Scientist: The target is a bacterial protein of the nuclear transport factor 2 family, and the binder is a nanobody.

Target sequence: MQPEEIRAIIKQAGDAWVKEDAEAFASLFGQEGEFIVPGNRWVGRDTIRDVAEGFFKSYSNIKVEIKQIIIEGDRAAVEWYWEDREDATNRLNRADDAIVIEFKNDQIVRFREYIDTQTWGG

Starting nanobody: QVQLQESGGGLVQPGGSLRLSCAASGDISSIDLMGWYRQSPGKQRELVATIYKDGSTKHVYSVKGRFTISRENAKNAWYLQMNSLKPEDTGVYYCHAVYGRFQASWGQGTQVTVSS

This is the structural model for those sequences.
């Protein structure tokens, strides 16, 4: 893939979270794509959609600010700022994420997040 | 944090039924969704059904019409009603709670064996 295509998909992933659009996020993945976070791994577009949809039922006001994208071939590393609000408590949650992404056939095949909440007080 | 314990597994004939239960303790109000997963021999764990905080549900195609996820708030319990069981439904079934930013708890699993 070209670097500009990779950057476009990464922006679309961030925008999908901000727009609370589970289908838009899941559609960026290949049919057997992996979404990985600390302690959890989900495989397949339908599963990824369901997880995101569940998140949006409890969290809102999502902000994503891309800080850096490093591209090598069909792989990327992304740093972005994350913010959300827990609806039940109005608690503001903030994190710095590092994401390692692998691409094939213009689709995400692996999206692995490392989530640092410690900088923002946990 | 949430602790989860499954029960209700066992040996059943093809075409039979089982009801799996998942008992939850701890901060139950923090759970955003519950899922039932299964792990067949030699395979990775796969999602079977999800129930969201608002009570809506989703089931994967292979179990739709045969399995039903449900919730009983008074007992802090979740269920998977499994009807018309097939040998390919054999596996270890896990309940799974998601809360916070994709934080989760897993139960220890309950064995379901469908065999003639």
């Amino acid at each position: 893939m070209q670097p500009e295509e990779i950057r476009a998909i990464i922006k679309q992933a961030g925008d999908a979270w901000v727009k609370e659009d589970a289908e838009a996020f899941a559609s960026l993945f290949g049919q057997e794509g992996e979404f990985i976070v600390p302690g959890n791994r989900w495989v397949g577009r339908d599963t990824i959609r369901d997880v995101a949809e569940g998140f949006f039922k409890s969290y809102s006001n999502i902000k994503v600010e891309i800080k850096q994208i490093i591209i090598e071939g069909d792989r990327a590393a992304v740093e972005w700022y994350w913010e959300d609000r827990e609806d039940a408590t109005n608690r503001l949650n903030r994190a710095d994420d590092a994401i390692v992404i692998e691409f094939k056939n213009d689709q995400i095949v692996r999206f692995r997040e490392y989530i640092d909440t410690q900088t923002w007080g946990g | 944090q949430v602790q989860l314990q499954e029960s209700g597994g066992g040996l059943v004939q093809p075409g039979g039924s089982l009801r799996l239960s998942c008992a939850a303790s701890g901060d139950i109000s923090s759970i955003d969704l519950m899922g039932w997963y299964r792990q067949s021999p030699g395979k990775q764990r796969e999602l079977v059904a999800t129930i969201y905080k608002d009570g809506s549900t989703k089931h994967v195609y292979s179990v739709k019409g045969r399995f039903t996820i449900s919730r009983e708030n008074a007992k802090n319990a979740w269920y998977l009603q499994m009807n018309s069981l097939k040998p390919e439904d054999t596996g270890v079934y896990y309940c799974h709670a998601v809360y916070g930013r994709f934080q989760a708890s897993w139960g220890q699993g309950t064995q379901v064996t469908v065999s003639s």

Where is the site?

Colleague: It spans a helical stretch of the target, including D50, E53, F55 and K57, and strand residues such as F35, V37 and W42. Numbering is sequential along each chain, with no antibody scheme. The structures and binding effects here, however plausible, are only predictions.

Scientist: What does Y to S at position 52, in CDR2, do?

Colleague: It is predicted to be harmful. Neither this candidate nor the starting nanobody can be placed reliably on the target, so contacts offer no explanation. The starting sequence remains the working design.

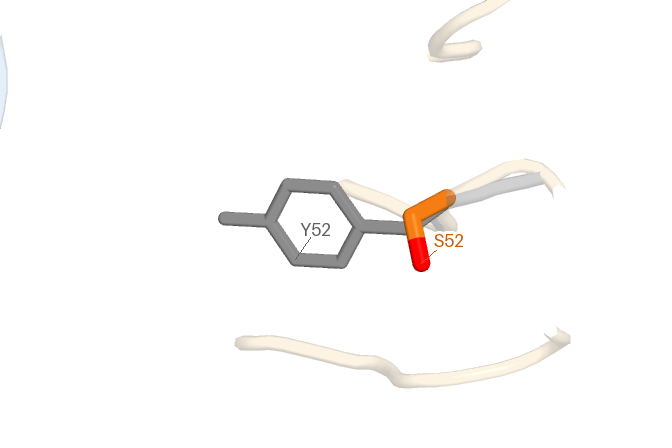
Y to S at position 52, with the old binder overlaid on the new pose, old side chain gray, new one orange, and no target residue (blue in close-ups) near enough to draw. Dashes in these pictures mark polar contacts in a single prediction; some don't hold up in repeat predictions, and the text doesn't count them.

Scientist: And D to N at position 32, in CDR1?

Colleague: Computed binding goes up sharply, and this becomes the working design. The nanobody now takes a definite pose, with its N32 against target G54 and hydrogen-bonded to target S58. Asparagine keeps aspartate's shape without the charge, which probably suits a helix carrying acidic residues.

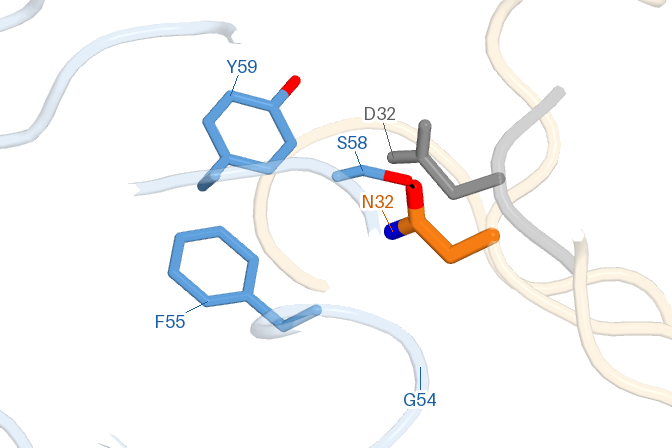
D to N at position 32, with target G54, F55, S58 and Y59.

Scientist: What about D to E at position 54, in CDR2, with F to Y at position 102, in CDR3?

Colleague: The pair is predicted to diminish binding. Binder E54 keeps the salt bridge to target K57. But binder F102 nestles among target W17, F35, V37, W42, V51 and F55, with a backbone hydrogen bond to N40, whereas tyrosine meets only V37 and I115. Binder R101 also loses target I115. A hydroxyl may be unwelcome in that greasy pocket, though the edits aren't separated.

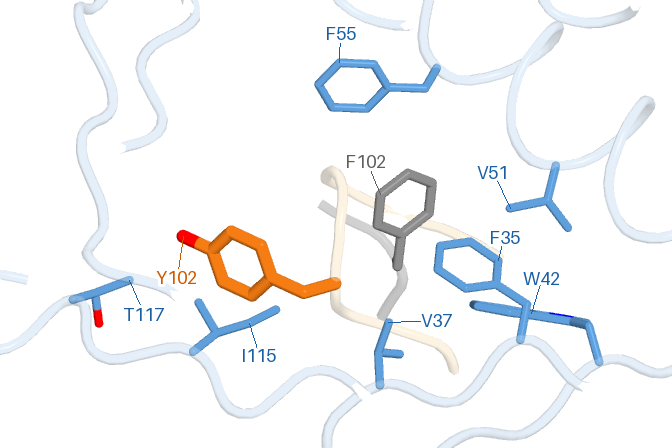
F to Y at position 102, with target F35, V37, W42, V51, F55, I115 and T117.

Scientist: Suppose we take D to S at position 54.

Colleague: Computed binding goes down. Serine still touches target K57 but has no charge for the salt bridge. Binder H96 gains a hydrogen bond to target N40, while binder N32 loses its helix contacts and Y52 its hydrogen bond to target D50. The charge pair may help hold the loops in place, so aspartate stays.

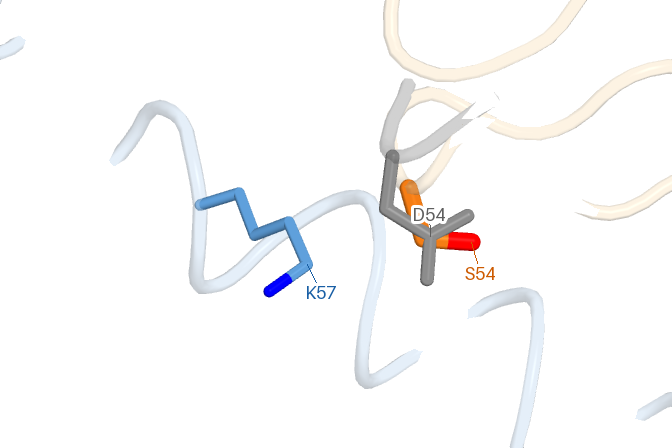
D to S at position 54 beside target K57, with the old binder overlaid on the new pose.

Scientist: How does R to L at position 101, in CDR3, fare?

Colleague: It is predicted to be damaging. Arginine lies against target F55, W82 and I115 and forms salt bridges with D97 and E113, while leucine keeps only F55. Despite small gains elsewhere, binder K58 loses its salt bridge to target D50, and binder F102 loses target F35. This spot seems to reward both reach and positive charge.

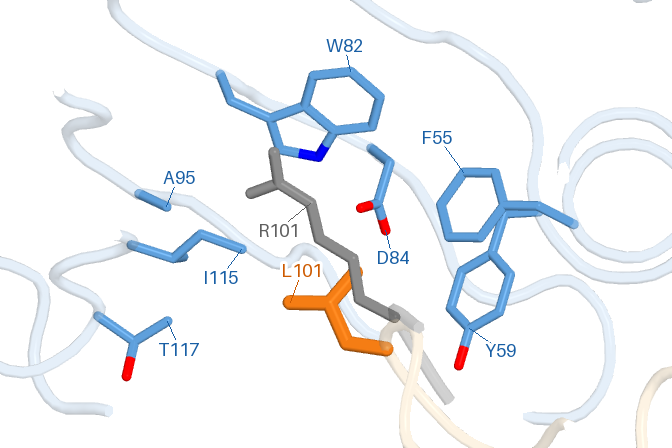
R to L at position 101, with target F55, Y59, W82, D84, A95, I115 and T117.

Scientist: Further along CDR3, what of A to W at position 104?

Colleague: That is predicted to be very harmful. Alanine rests against target N40 and W42, and with tryptophan no dependable pose emerges. There is probably too little room for the large ring.

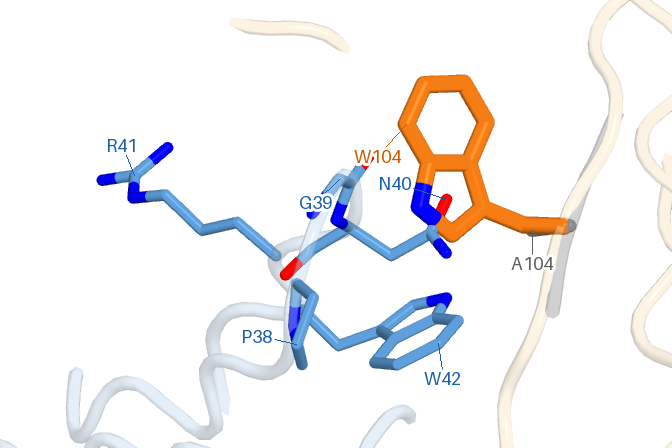
A to W at position 104, overlaid on the earlier pose, with target P38, G39, N40, R41 and W42.

Scientist: Back in CDR2, what happens with S to R at position 56?

Colleague: Computed binding falls. Serine only grazes target K57, while arginine makes a salt bridge with target E53, and CDR3 gains hydrogen bonds. However, binder Y52 loses target E53 and K57, and binder N32 loses its bond to target S58. The new bridge apparently costs more in existing contacts than it returns.

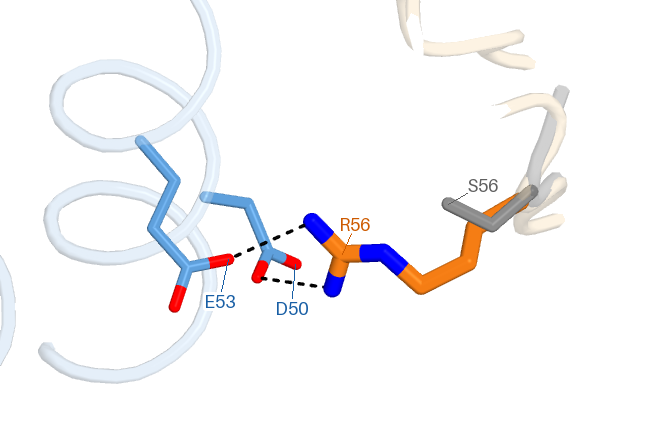
S to R at position 56 near target D50 and E53, with the old binder overlaid on the new pose.

Scientist: And Y to K at position 52?

Colleague: It is predicted to diminish binding greatly, leaving the pose uncertain. In the working design, tyrosine covers target D50, E53, G54 and K57 and hydrogen-bonds to D50. Lysine might seem suited to those acids, but a flexible chain probably cannot replace a flat ring lying over the helix at a glycine.

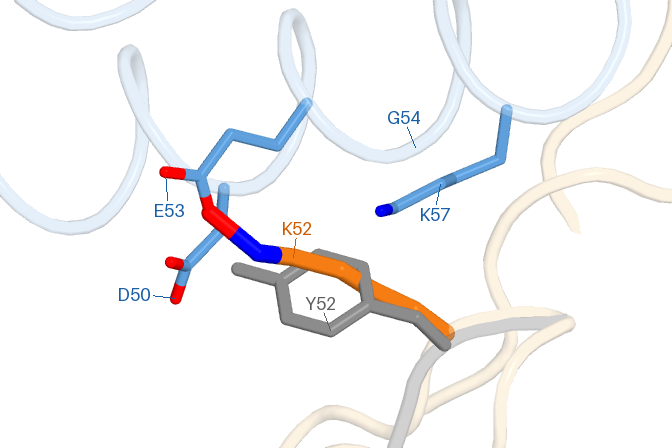
Y to K at position 52, with target D50, E53, G54 and K57.

Scientist: What about Y to I at position 52, plus A to I at position 104?

Colleague: Together they are predicted to be severely damaging, with no reliable placement. One edit removes the ring from the target helix, and the other puts a branched side chain beside target N40 and W42. Either could be responsible.

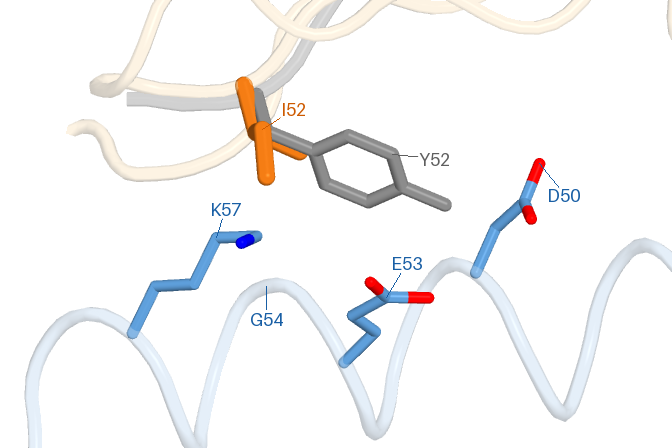
Y to I at position 52, overlaid on the earlier pose, with target D50, E53, G54 and K57.

Scientist: Take N to Y at position 32, with G to I at position 100, in CDR3.

Colleague: Computed binding goes down. Tyrosine spreads over target G54, F55, S58 and Y59 but gives up asparagine's hydrogen bond to S58. Isoleucine, like glycine, merely brushes target F55 and Y59, and binder H96 loses its hydrogen bond to target W42. The added surface may not repay those bonds, but neither edit can be singled out.

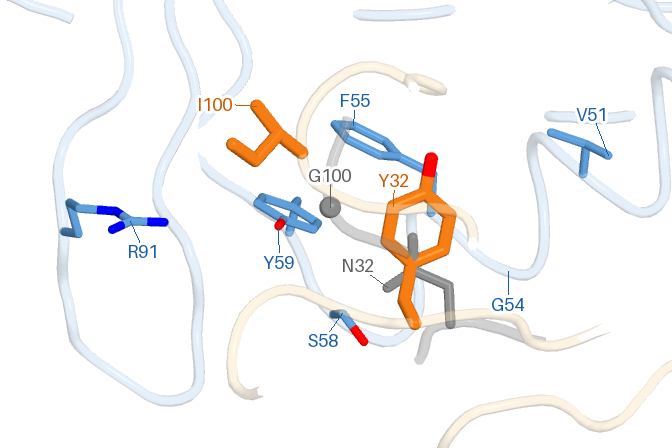
N to Y at position 32 and G to I at position 100, with target V51, G54, F55, S58, Y59 and R91.

Scientist: How about L to T at position 33, in CDR1, and F to D at position 102?

Colleague: That candidate is predicted to be strongly harmful, and its pose is unresolved. Binder L33 touches target V51 in the working design, and F102 fills the hydrophobic pocket. Both replacements are smaller and more polar. Burying aspartate's charge looks especially costly, though that is an inference from a double edit.

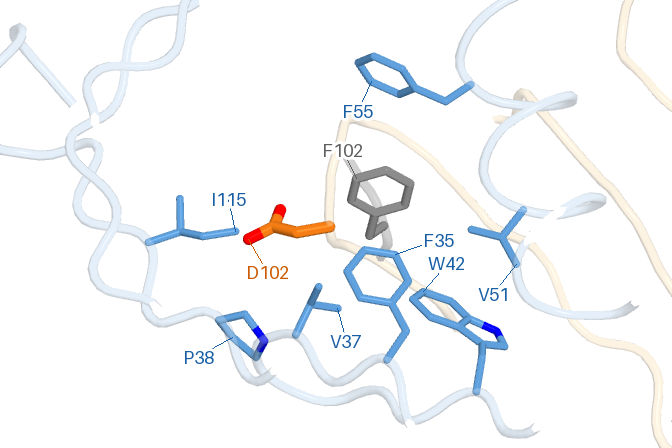
F to D at position 102, with target F35, V37, P38, W42, V51, F55 and I115.

Scientist: What if R to L at position 101 comes with A to L at position 104?

Colleague: Computed binding drops steeply, and no clear pose survives. Leucine at 101 alone removes the salt bridges yet keeps a pose, so extra bulk beside target N40 and W42 probably adds to the damage.

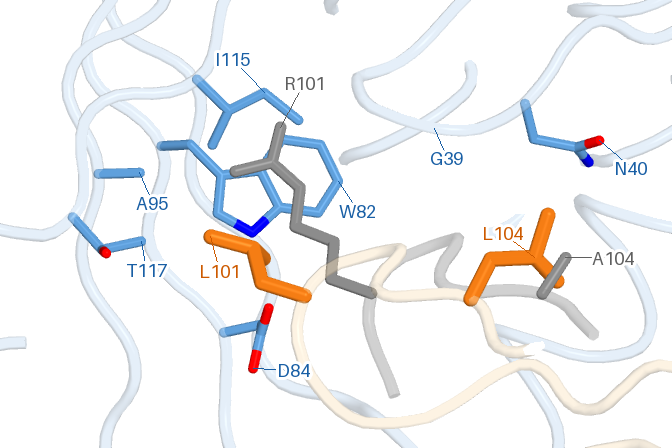
R to L at position 101 and A to L at position 104, with target G39, N40, W82, D84, A95, I115 and T117.

Scientist: And Y to F at position 52, with Q to K at position 103, in CDR3?

Colleague: This is predicted to boost binding greatly, and both edits enter the working design. Phenylalanine covers the same target D50, E53, G54 and K57 without the hydrogen bond, so that bond appears dispensable. Lysine, like glutamine, only skims target N40, and binder framework residue L47 gains contact with target D46. These modest changes don't explain so large a gain, or show which edit supplies it.

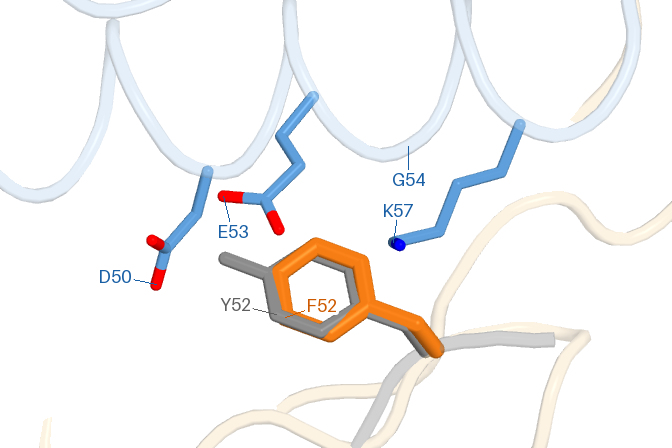
Y to F at position 52, with target D50, E53, G54 and K57.

Scientist: What does K to R at position 58, in CDR2, do?

Colleague: It is predicted to be advantageous, and is carried forward. Arginine keeps lysine's salt bridges to target D50 and E53, and its broad charged group may engage them better. The gain comes despite a nearby like charge, target R49, and binder H96 and A104 sitting less snugly against target W42.

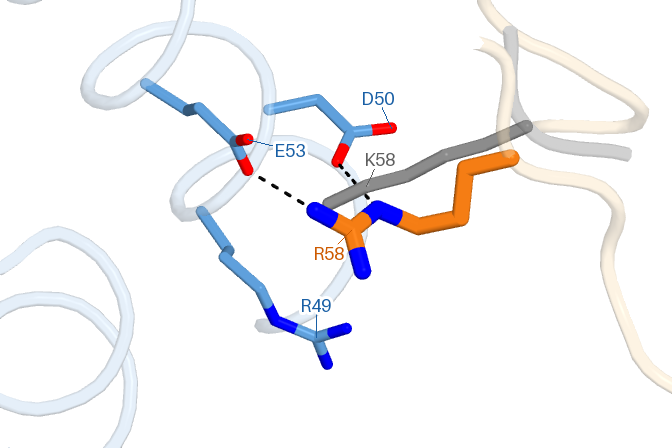
K to R at position 58, with target R49, D50 and E53.

Scientist: Then R to Y at position 58, with A to T at position 104?

Colleague: Computed binding goes down a long way. Tyrosine forfeits the salt bridges and only grazes target T47, while threonine brushes target N40. Binder N32, L47 and T50 lose contacts along the helix, though new ones appear, including binder S30 with target E86. The lost charge is a plausible cause, but so is the threonine.

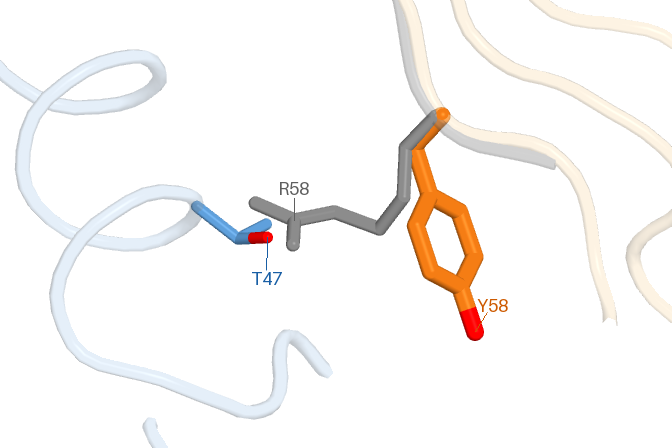
R to Y at position 58 near target T47, with the old binder overlaid on the new pose.

Scientist: What about A to S at position 104?

Colleague: It is predicted to be very damaging. Alanine sits lightly by target N40 and W42, whereas serine hydrogen-bonds to N40. Meanwhile binder H96 loses its bond to target W42, and binder framework residues Y37 and L47 lose target T47 and D46. Even one added hydroxyl may shift how the nanobody sits.

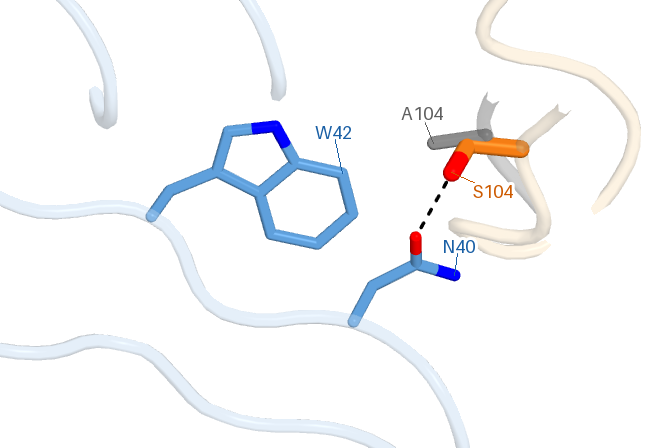
A to S at position 104, with target N40 and W42.

Scientist: And A to T at position 104 alone?

Colleague: Again, computed binding falls sharply. Threonine hydrogen-bonds to target N40 and presses against N40 and W42, and binder N32 gains target F55, but the same framework contacts disappear. Anything larger than alanine seems to disturb the fit. Since threonine alone does this much, the earlier pairing cannot tell us what tyrosine at 58 costs.

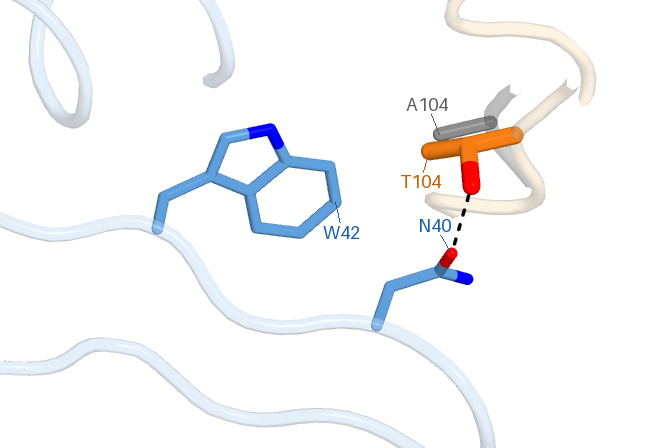
A to T at position 104, with target N40 and W42.

Scientist: Which design comes out best overall?

Colleague: The one with D to N at position 32, Y to F at position 52, K to R at position 58 and Q to K at position 103. Its computed binding is far above the start's, and its predicted interface is confident.

Final nanobody: QVQLQESGGGLVQPGGSLRLSCAASGDISSINLMGWYRQSPGKQRELVATIFKDGSTRHVYSVKGRFTISRENAKNAWYLQMNSLKPEDTGVYYCHAVYGRFKASWGQGTQVTVSS

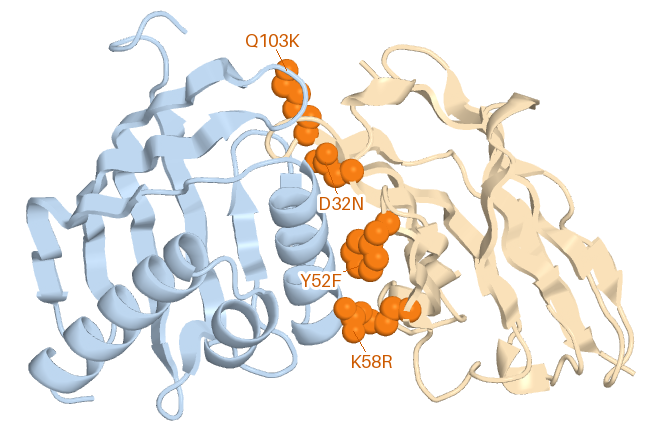
The final complex, with the target pale blue, the binder pale orange and side chains that differ from the start as orange spheres.

Scientist: So what does this target want from a binder?

Colleague: Along the target helix, the predictions favor a small neutral hydrogen-bonding residue at binder position 32, an aromatic ring at 52, aspartate at 54 facing target K57, and arginine at 58 facing target D50 and E53. In CDR3 they favor phenylalanine at 102 for the hydrophobic pocket, and arginine at 101, which in the final model lies against target F55, Y59 and N93 and pairs with D84. Binder H96 and V98 support these at target W42.

The predictions argue against enlarging alanine at 104, removing the ring at 52 or the charges at 54 and 101, placing arginine at 56 and, less certainly, adding polarity at 102. They also discourage gaining a new bond at the expense of established helix contacts.